# Side-chain swaps in a minibinder against a GH32 C-terminal domain-containing protein

The target is the GH32 C-terminal domain-containing protein from Clavibacter michiganensis.

Target sequence: YLPDGAGWALRSAPLDALTGREGDARAIPDARIAAATPLADAPRGPSRLRLTLTPDPADPARETRVRLASPEGGTVTVGYDAARRQAFVVRDDDPDGIMPDAYDRPATAPLPDAAPGDTVTLDLVLDDRTIEAFVDGDAAVLTSATVGTLDGASLSVEAVDGTTRVTDASWAPFDVGR

Starting binder sequence: MSEKEEERLYLMAIIFVQIWRQEYGDFKNLDELLKLVKEISKKNPEFARFLYDVALDYLEELERRR

A model of the two together, with the target as the first chain:
Amino acid sequence: YLPDGAGWALRSAPLDALTGREGDARAIPDARIAAATPLADAPRGPSRLRLTLTPDPADPARETRVRLASPEGGTVTVGYDAARRQAFVVRDDDPDGIMPDAYDRPATAPLPDAAPGDTVTLDLVLDDRTIEAFVDGDAAVLTSATVGTLDGASLSVEAVDGTTRVTDASWAPFDVGR
Amino acid sequence: MSEKEEERLYLMAIIFVQIWRQEYGDFKNLDELLKLVKEISKKNPEFARFLYDVALDYLEELERRR
């Protein structure tokens, strides 16, 4: 059983062990993001979502938010806060407020070597009610169990106080013979 | 209720108990557990039943270790 909200991690496999199990990826077109922008829908079943995020040099966003809207309601957000140089995962998928207060607190991981304007890569492994976020490879790793399913989630991206370029983005199912 | 919904409520209960223990510590006795379940039942009676089952199993395991 999997704890969350206190730094416990769901460990299904090291990221490099998962790379060889992908099915046919769906490319997500490059985009310049300011307001919340829908980009794609998840394939069915476990999947891997990749995005490369670059603050626009002319108008660099303070924060970029990658939102996964659950078909059961609510959202899970994976983001990069450029001002604090940290990645985060926050869950907003408990609309009845049933979970303890700690469930709503963001999980964060610092990226102390990040420079202003640096590209950040997100590599998100989704499996039903778990998300494992790999930031800049394994420079930061954040995992959460979620009340809402991420199977069939809808992706949108939002930039805060500026613009972020999304490039090299794709969503692939894992090829598990199902 | 569907098997899929049952699995969801069970997982929610496990997550709840883990977060609760980390934030507030272990349940001290059955009375404390029943008070919590009563409050949760006001919001979601079906979830409250799963929460009770999961937390009671944990409480009984703790008491066996004493």

Every structure described here, and every gain, loss or neutral result, is a computed estimate rather than a measurement.

1. The starting binder serves as the reference, and the first swap is W20F. In the binder's first helix, Trp20 rests against target Pro100. The design is predicted to bind worse and is set aside. It cannot be placed on the target with confidence, so the contacts of Phe20 are unknown. Proline rings often stack against aromatic faces, and the broad indole of tryptophan probably covers this one better than a phenyl ring can.

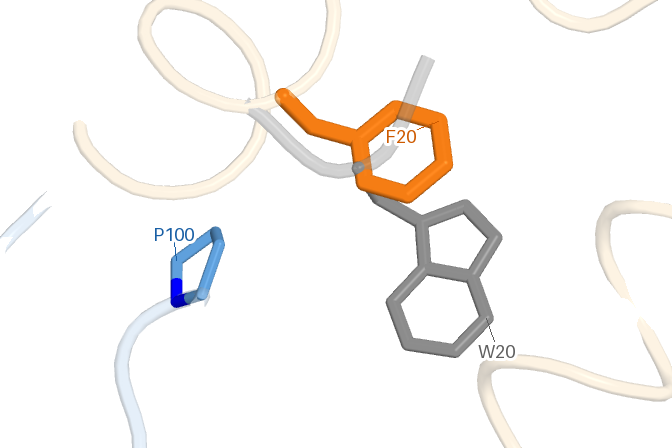
W20F beside target Pro100, with the old side chain in gray, the new one in orange and the target in blue. Dashes in these pictures mark polar contacts in a single prediction; the text goes by what most predictions agree on, which may be fewer bonds.

2. Q22E puts a negative charge in the first helix, where Gln22 only grazes target Trp8. By the score the design is about level with the reference, which stays in place. Glu22 makes no lasting contact with the target, suggesting that the position is too peripheral for its charge to matter.

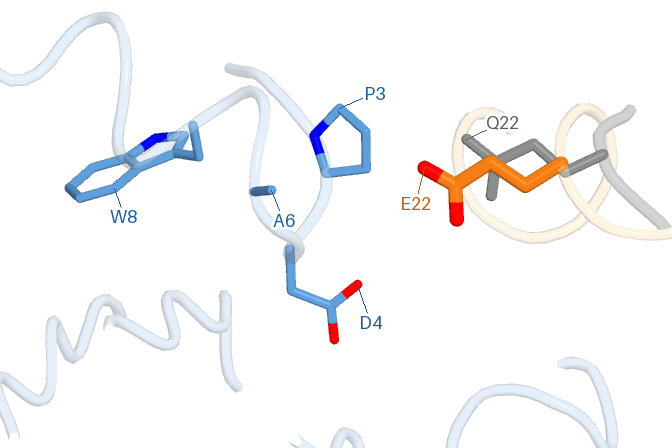
Q22E with target Pro3, Asp4, Ala6 and Trp8.

3. I14V shortens a first-helix residue that has no consistent partner on the target. Predicted binding is essentially unchanged, and Ile14 is retained. Val14 is just as detached, so the missing methyl group probably contributes little to the interface.

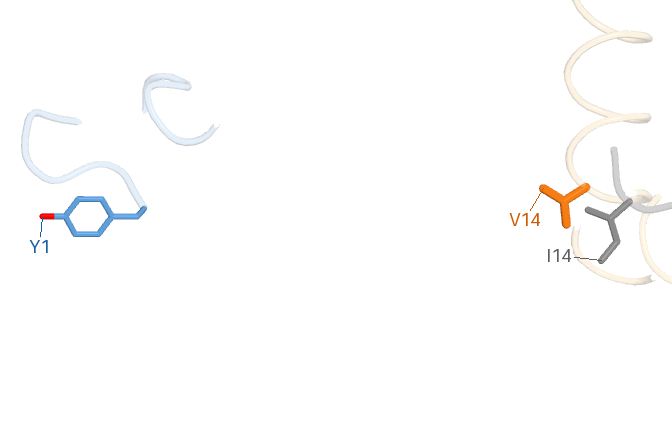
I14V shown with target Tyr1.

4. F16I exchanges an aromatic ring for a branched aliphatic group. Phe16, in the first helix, lies against the target loop residues Ile98, Met99 and Pro100. This design is far inferior by the score and is dropped. No reliable pose emerges to show what Ile16 does. Since both residues are hydrophobic, the likely difference is shape: a flat ring can reach along the loop in a way isoleucine cannot.

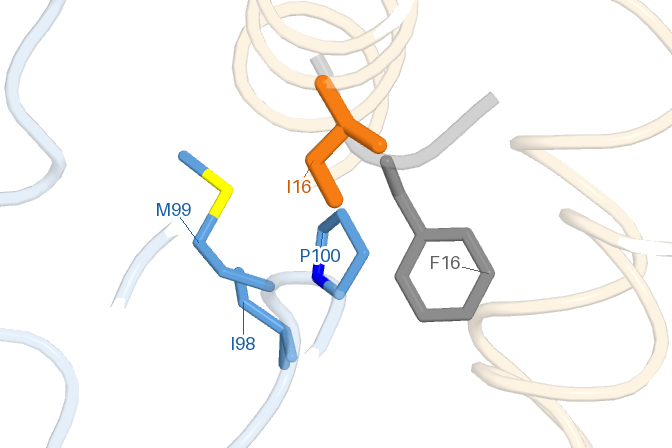
F16I with target Ile98, Met99 and Pro100.

5. I15L moves the branch point of a first-helix side chain that nestles among target Met99, Tyr103 and Ala145. The design is predicted to bind better and becomes the reference. Leu15 touches the same residues, so the contacts alone do not explain the gain. Leucine branches farther from the backbone and generally suits a helix better than isoleucine, and either property may help it settle into this hydrophobic patch.

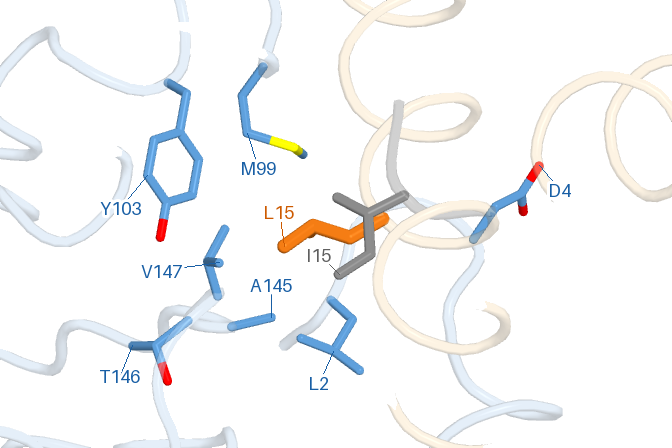
I15L among target residues including Met99, Tyr103, Ala145 and Val147.

6. One helical turn earlier, L11H replaces a leucine that leans on target Trp8 with a polar ring. The result is superior by the score, and His11 joins Leu15 in the reference. The histidine lies against target Arg129 and forms a hydrogen bond to the backbone of target Thr146. The gain plausibly comes from trading a purely nonpolar contact for a ring that both packs and supplies a directional bond.

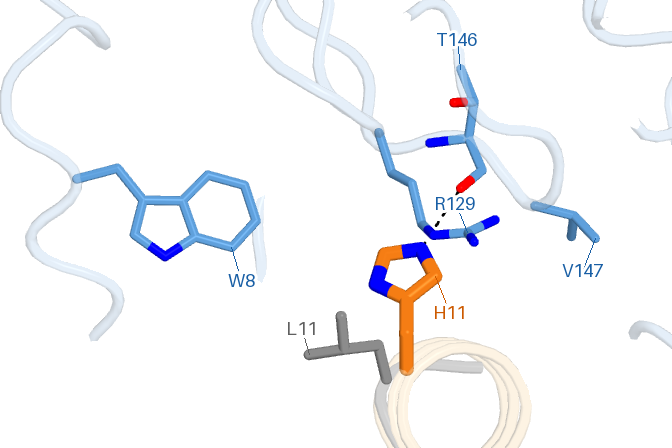
L11H with target Trp8, Arg129, Thr146 and Val147.

7. F16D places a short acidic side chain where the binder's phenylalanine spans target Ile98, Met99 and Pro100. Predicted binding is far worse, so Phe16 stays. The modelled complex is too uncertain to assign new contacts. Aspartate lacks the ring's broad surface, and burying its charge against a nonpolar loop would probably carry an additional cost.

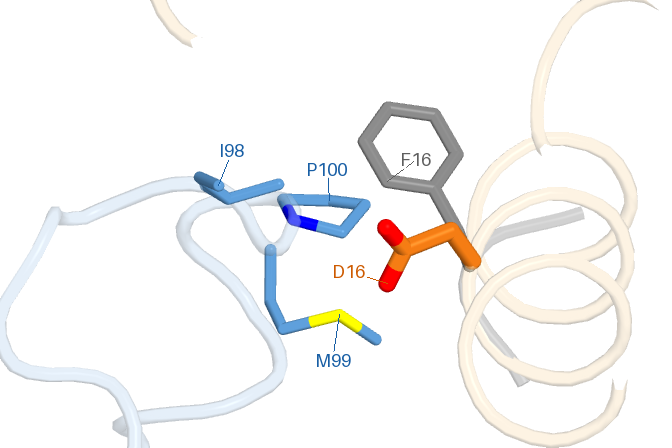
F16D, overlaid on the reference pose, with target Ile98, Met99 and Pro100.

8. H11Y enlarges the binder ring that contacts target Arg129 and bonds to the Thr146 backbone. The two designs are comparable by the score, and the reference keeps His11. Tyr11 preserves both interactions and also packs against Thr146. Elsewhere, binder Met12 gains target Met99, while binder Leu15 loses target Tyr103 and Ala145. Either ring seems able to fill this role, with the gains and losses in packing perhaps cancelling.

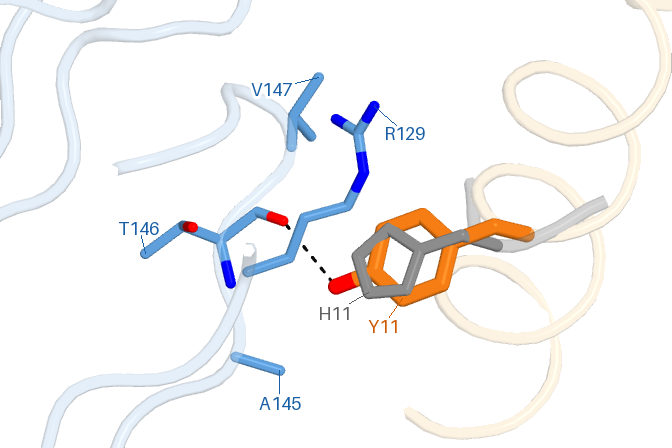
H11Y with target Arg129, Ala145, Thr146 and Val147.

9. In the binder's third helix, F47T substitutes a small polar residue for a phenylalanine that presses on target Ile98. The design is predicted to bind far worse and is not carried forward. Thr47 scarcely reaches Ile98. New contacts from binder Met12 to target Met99 and from binder Ile40 to Ile98 do not make up the difference. The large ring probably shields Ile98 from water, and it may also support the packing of the binder's own helices.

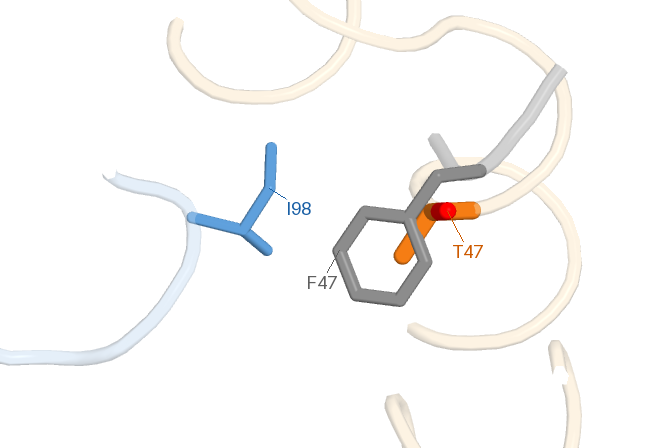
F47T beside target Ile98.

10. Q22H introduces an imidazole ring at binder Gln22, which in the current reference just brushes target Asp4. There is no appreciable change in predicted binding, and the swap is not adopted. His22 finds no stable partner on the target. As with glutamate, the side chain appears to lie outside the working interface.

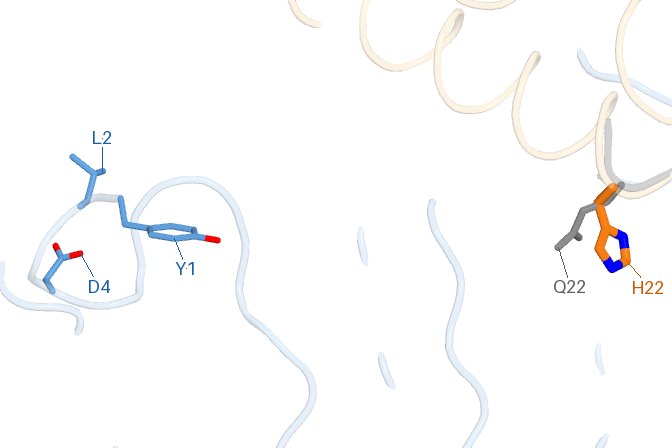
Q22H with target Tyr1, Leu2 and Asp4.

11. L15V shortens the binder leucine that sits against target Met99, Tyr103 and Ala145. By the score this design is inferior, and Leu15 remains. Val15 keeps Met99 and Tyr103 but loses Ala145, while binder Ile19 picks up target Ala102. Shorter reach may be part of the cost. Valine also shares isoleucine's branching next to the backbone, and both trail leucine here, which suggests that this shape is less suitable.

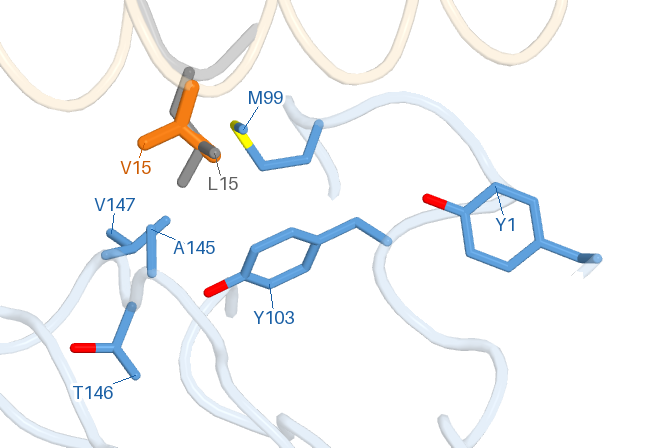
L15V among target residues including Met99, Tyr103, Ala145 and Thr146.

12. I19L rearranges a first-helix side chain that contacts target Pro100 and Tyr103. The design is predicted to bind worse, leaving the reference as it is. Leu19 has the same partners, so the contacts offer no direct explanation. One possibility is that leucine carries its bulk farther outward, into a place with little room. The same exchange that helps at position 15 thus hurts one turn away.

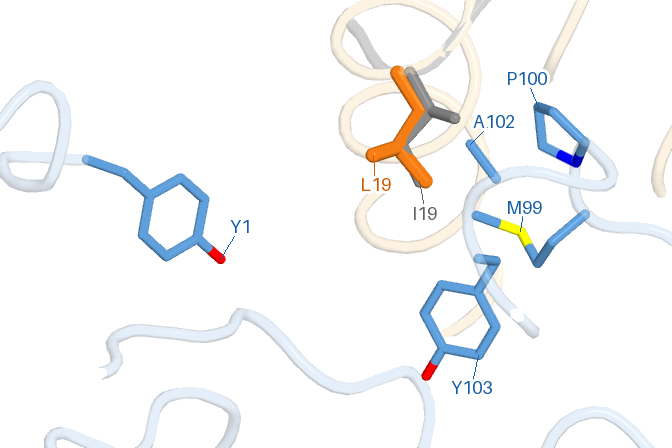
I19L with target Tyr1, Met99, Pro100, Ala102 and Tyr103.

13. Q22E is now made in the binder carrying His11 and Leu15, where Gln22 has only a glancing contact with target Asp4. The score shows no real difference, and glutamine is kept. Glu22 again has no persistent target contact. It can probably turn toward solvent, which would explain why an acid near Asp4 brings no evident penalty.

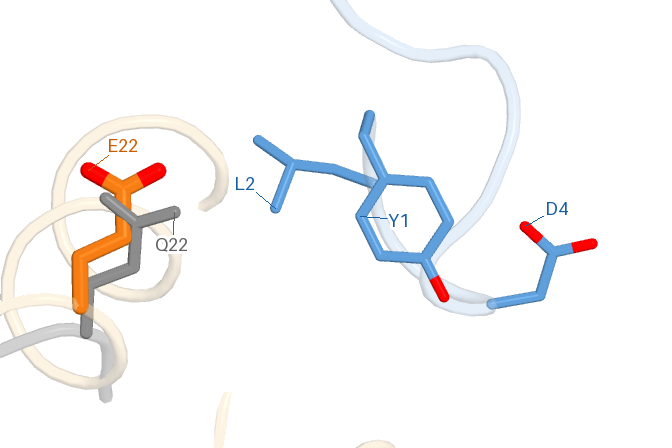
Q22E with target Tyr1, Leu2 and Asp4.

14. I19A cuts the binder side chain facing target Pro100 and Tyr103 down to a methyl group. This design is predicted to bind better and takes over as the reference. The binder shifts on the target, and Ala19 touches Ala102 as well as Pro100 and Tyr103. Binder Met12 gains target Met99, and binder Leu15 exchanges Met99 for target Val147. There are apparent costs too: binder Lys43 loses its hydrogen bond to the backbone of target Gly97, and binder Glu23 approaches the like charge of target Asp101. Taken with the leucine result, this suggests that bulk at position 19 holds the helix away from a more favorable seat.

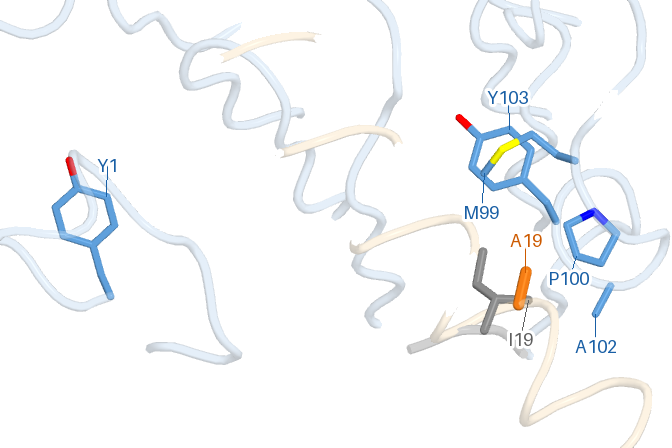
I19A with target Tyr1, Met99, Pro100, Ala102 and Tyr103.

15. K43Q removes a positive charge from the binder's second helix, where Lys43 now lies alongside target Ile98. Predicted binding stays about the same, and the reference retains lysine. Gln43 also contacts Ile98, although binder Met12 loses its own contact with that residue. In this pose, position 43 seems to contribute through its carbon chain, with little dependence on charge.

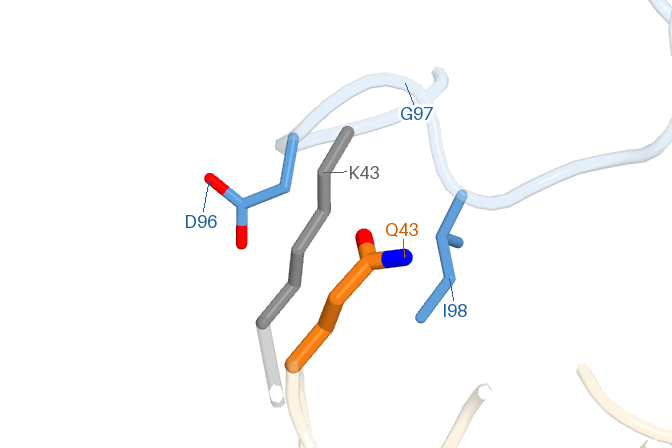
K43Q with target Asp96, Gly97 and Ile98.

16. F16Y adds a hydroxyl to the binder ring covering target Ile98, Met99 and Pro100. The design is on a par with the reference by the score, so Phe16 is kept. Tyr16 holds on to Met99 and Pro100 but no longer packs against Ile98. Set beside the large losses with isoleucine and aspartate in earlier references, this tolerance points to the aromatic ring as the feature that matters.

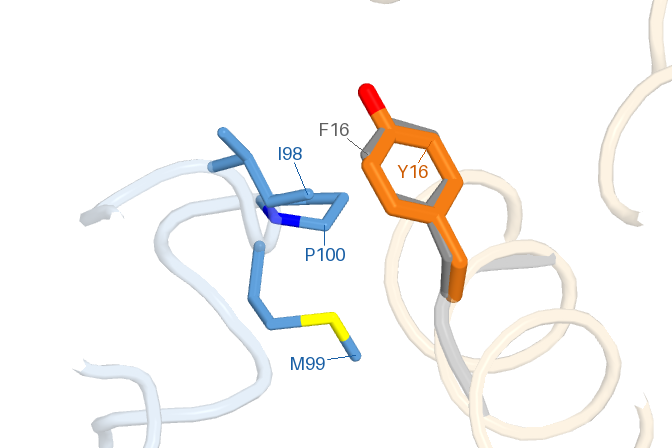
F16Y with target Ile98, Met99 and Pro100.

17. H11E puts an acid in place of the binder histidine that rests on target Arg129 and bonds to the Thr146 backbone. The design is predicted to bind worse, and His11 stays. Glu11 forms a salt bridge with Arg129, but it sits near the negative charge of target Asp128 and lacks the backbone hydrogen bond. Binder Arg8 also comes close to the like charge of Arg129, and binder Lys43 loses target Ile98. These repulsions and lost contacts probably outweigh the new ion pair.

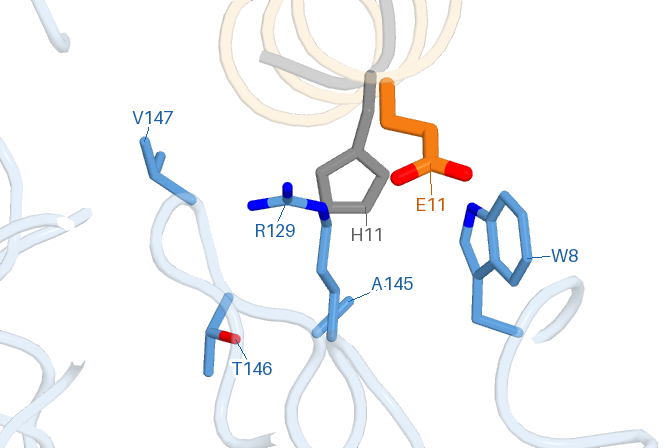
H11E with target Trp8, Arg129, Ala145, Thr146 and Val147.

The best design overall is design 14, which carries L11H/I15L/I19A. It is predicted to bind far better than the starting binder, and its interface is modelled with confidence.

Final binder sequence: MSEKEEERLYHMAILFVQAWRQEYGDFKNLDELLKLVKEISKKNPEFARFLYDVALDYLEELERRR

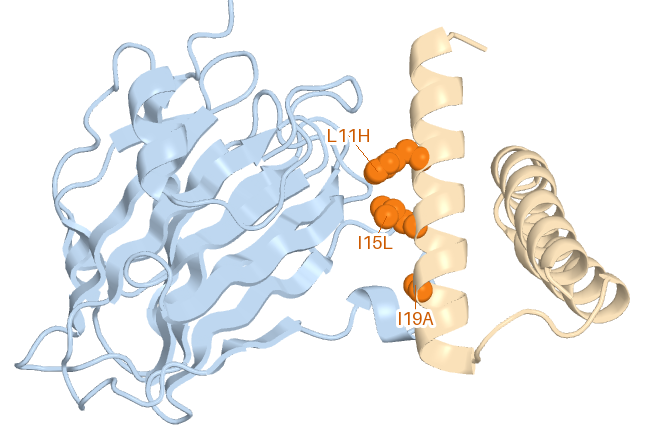
The whole final complex, with the target in pale blue, the binder in pale orange and the side chains changed by L11H/I15L/I19A as orange spheres.

The predictions favor a binder whose first helix fits closely against the target segment from Ile98 to Tyr103 and the stretch from Ala145 to Val147. On the binder, they favor large aromatic side chains facing the target loop: phenylalanine or tyrosine at 16, tryptophan at 20 over Pro100, and phenylalanine at 47 over Ile98. Leucine is the preferred residue tried at 15, and the small alanine at 19. Position 11 does best with histidine or tyrosine, rings that can lie against target Arg129 while bonding to the Thr146 backbone.

In the final model, binder Met12 and Ile40 add hydrophobic packing, binder Arg8 touches target Arg129, and binder Glu23 pairs with target Arg105 and bonds to the Ala102 backbone, though no swap tests these positions. Binder positions 14, 22 and 43 are indifferent to the swaps tried. The predictions weigh against shrinking the aromatic residues at 16, 20 and 47, branching next to the backbone at 15, bulky aliphatic groups at 19, and an acid at 11, where the target's Arg129 has Asp128 beside it.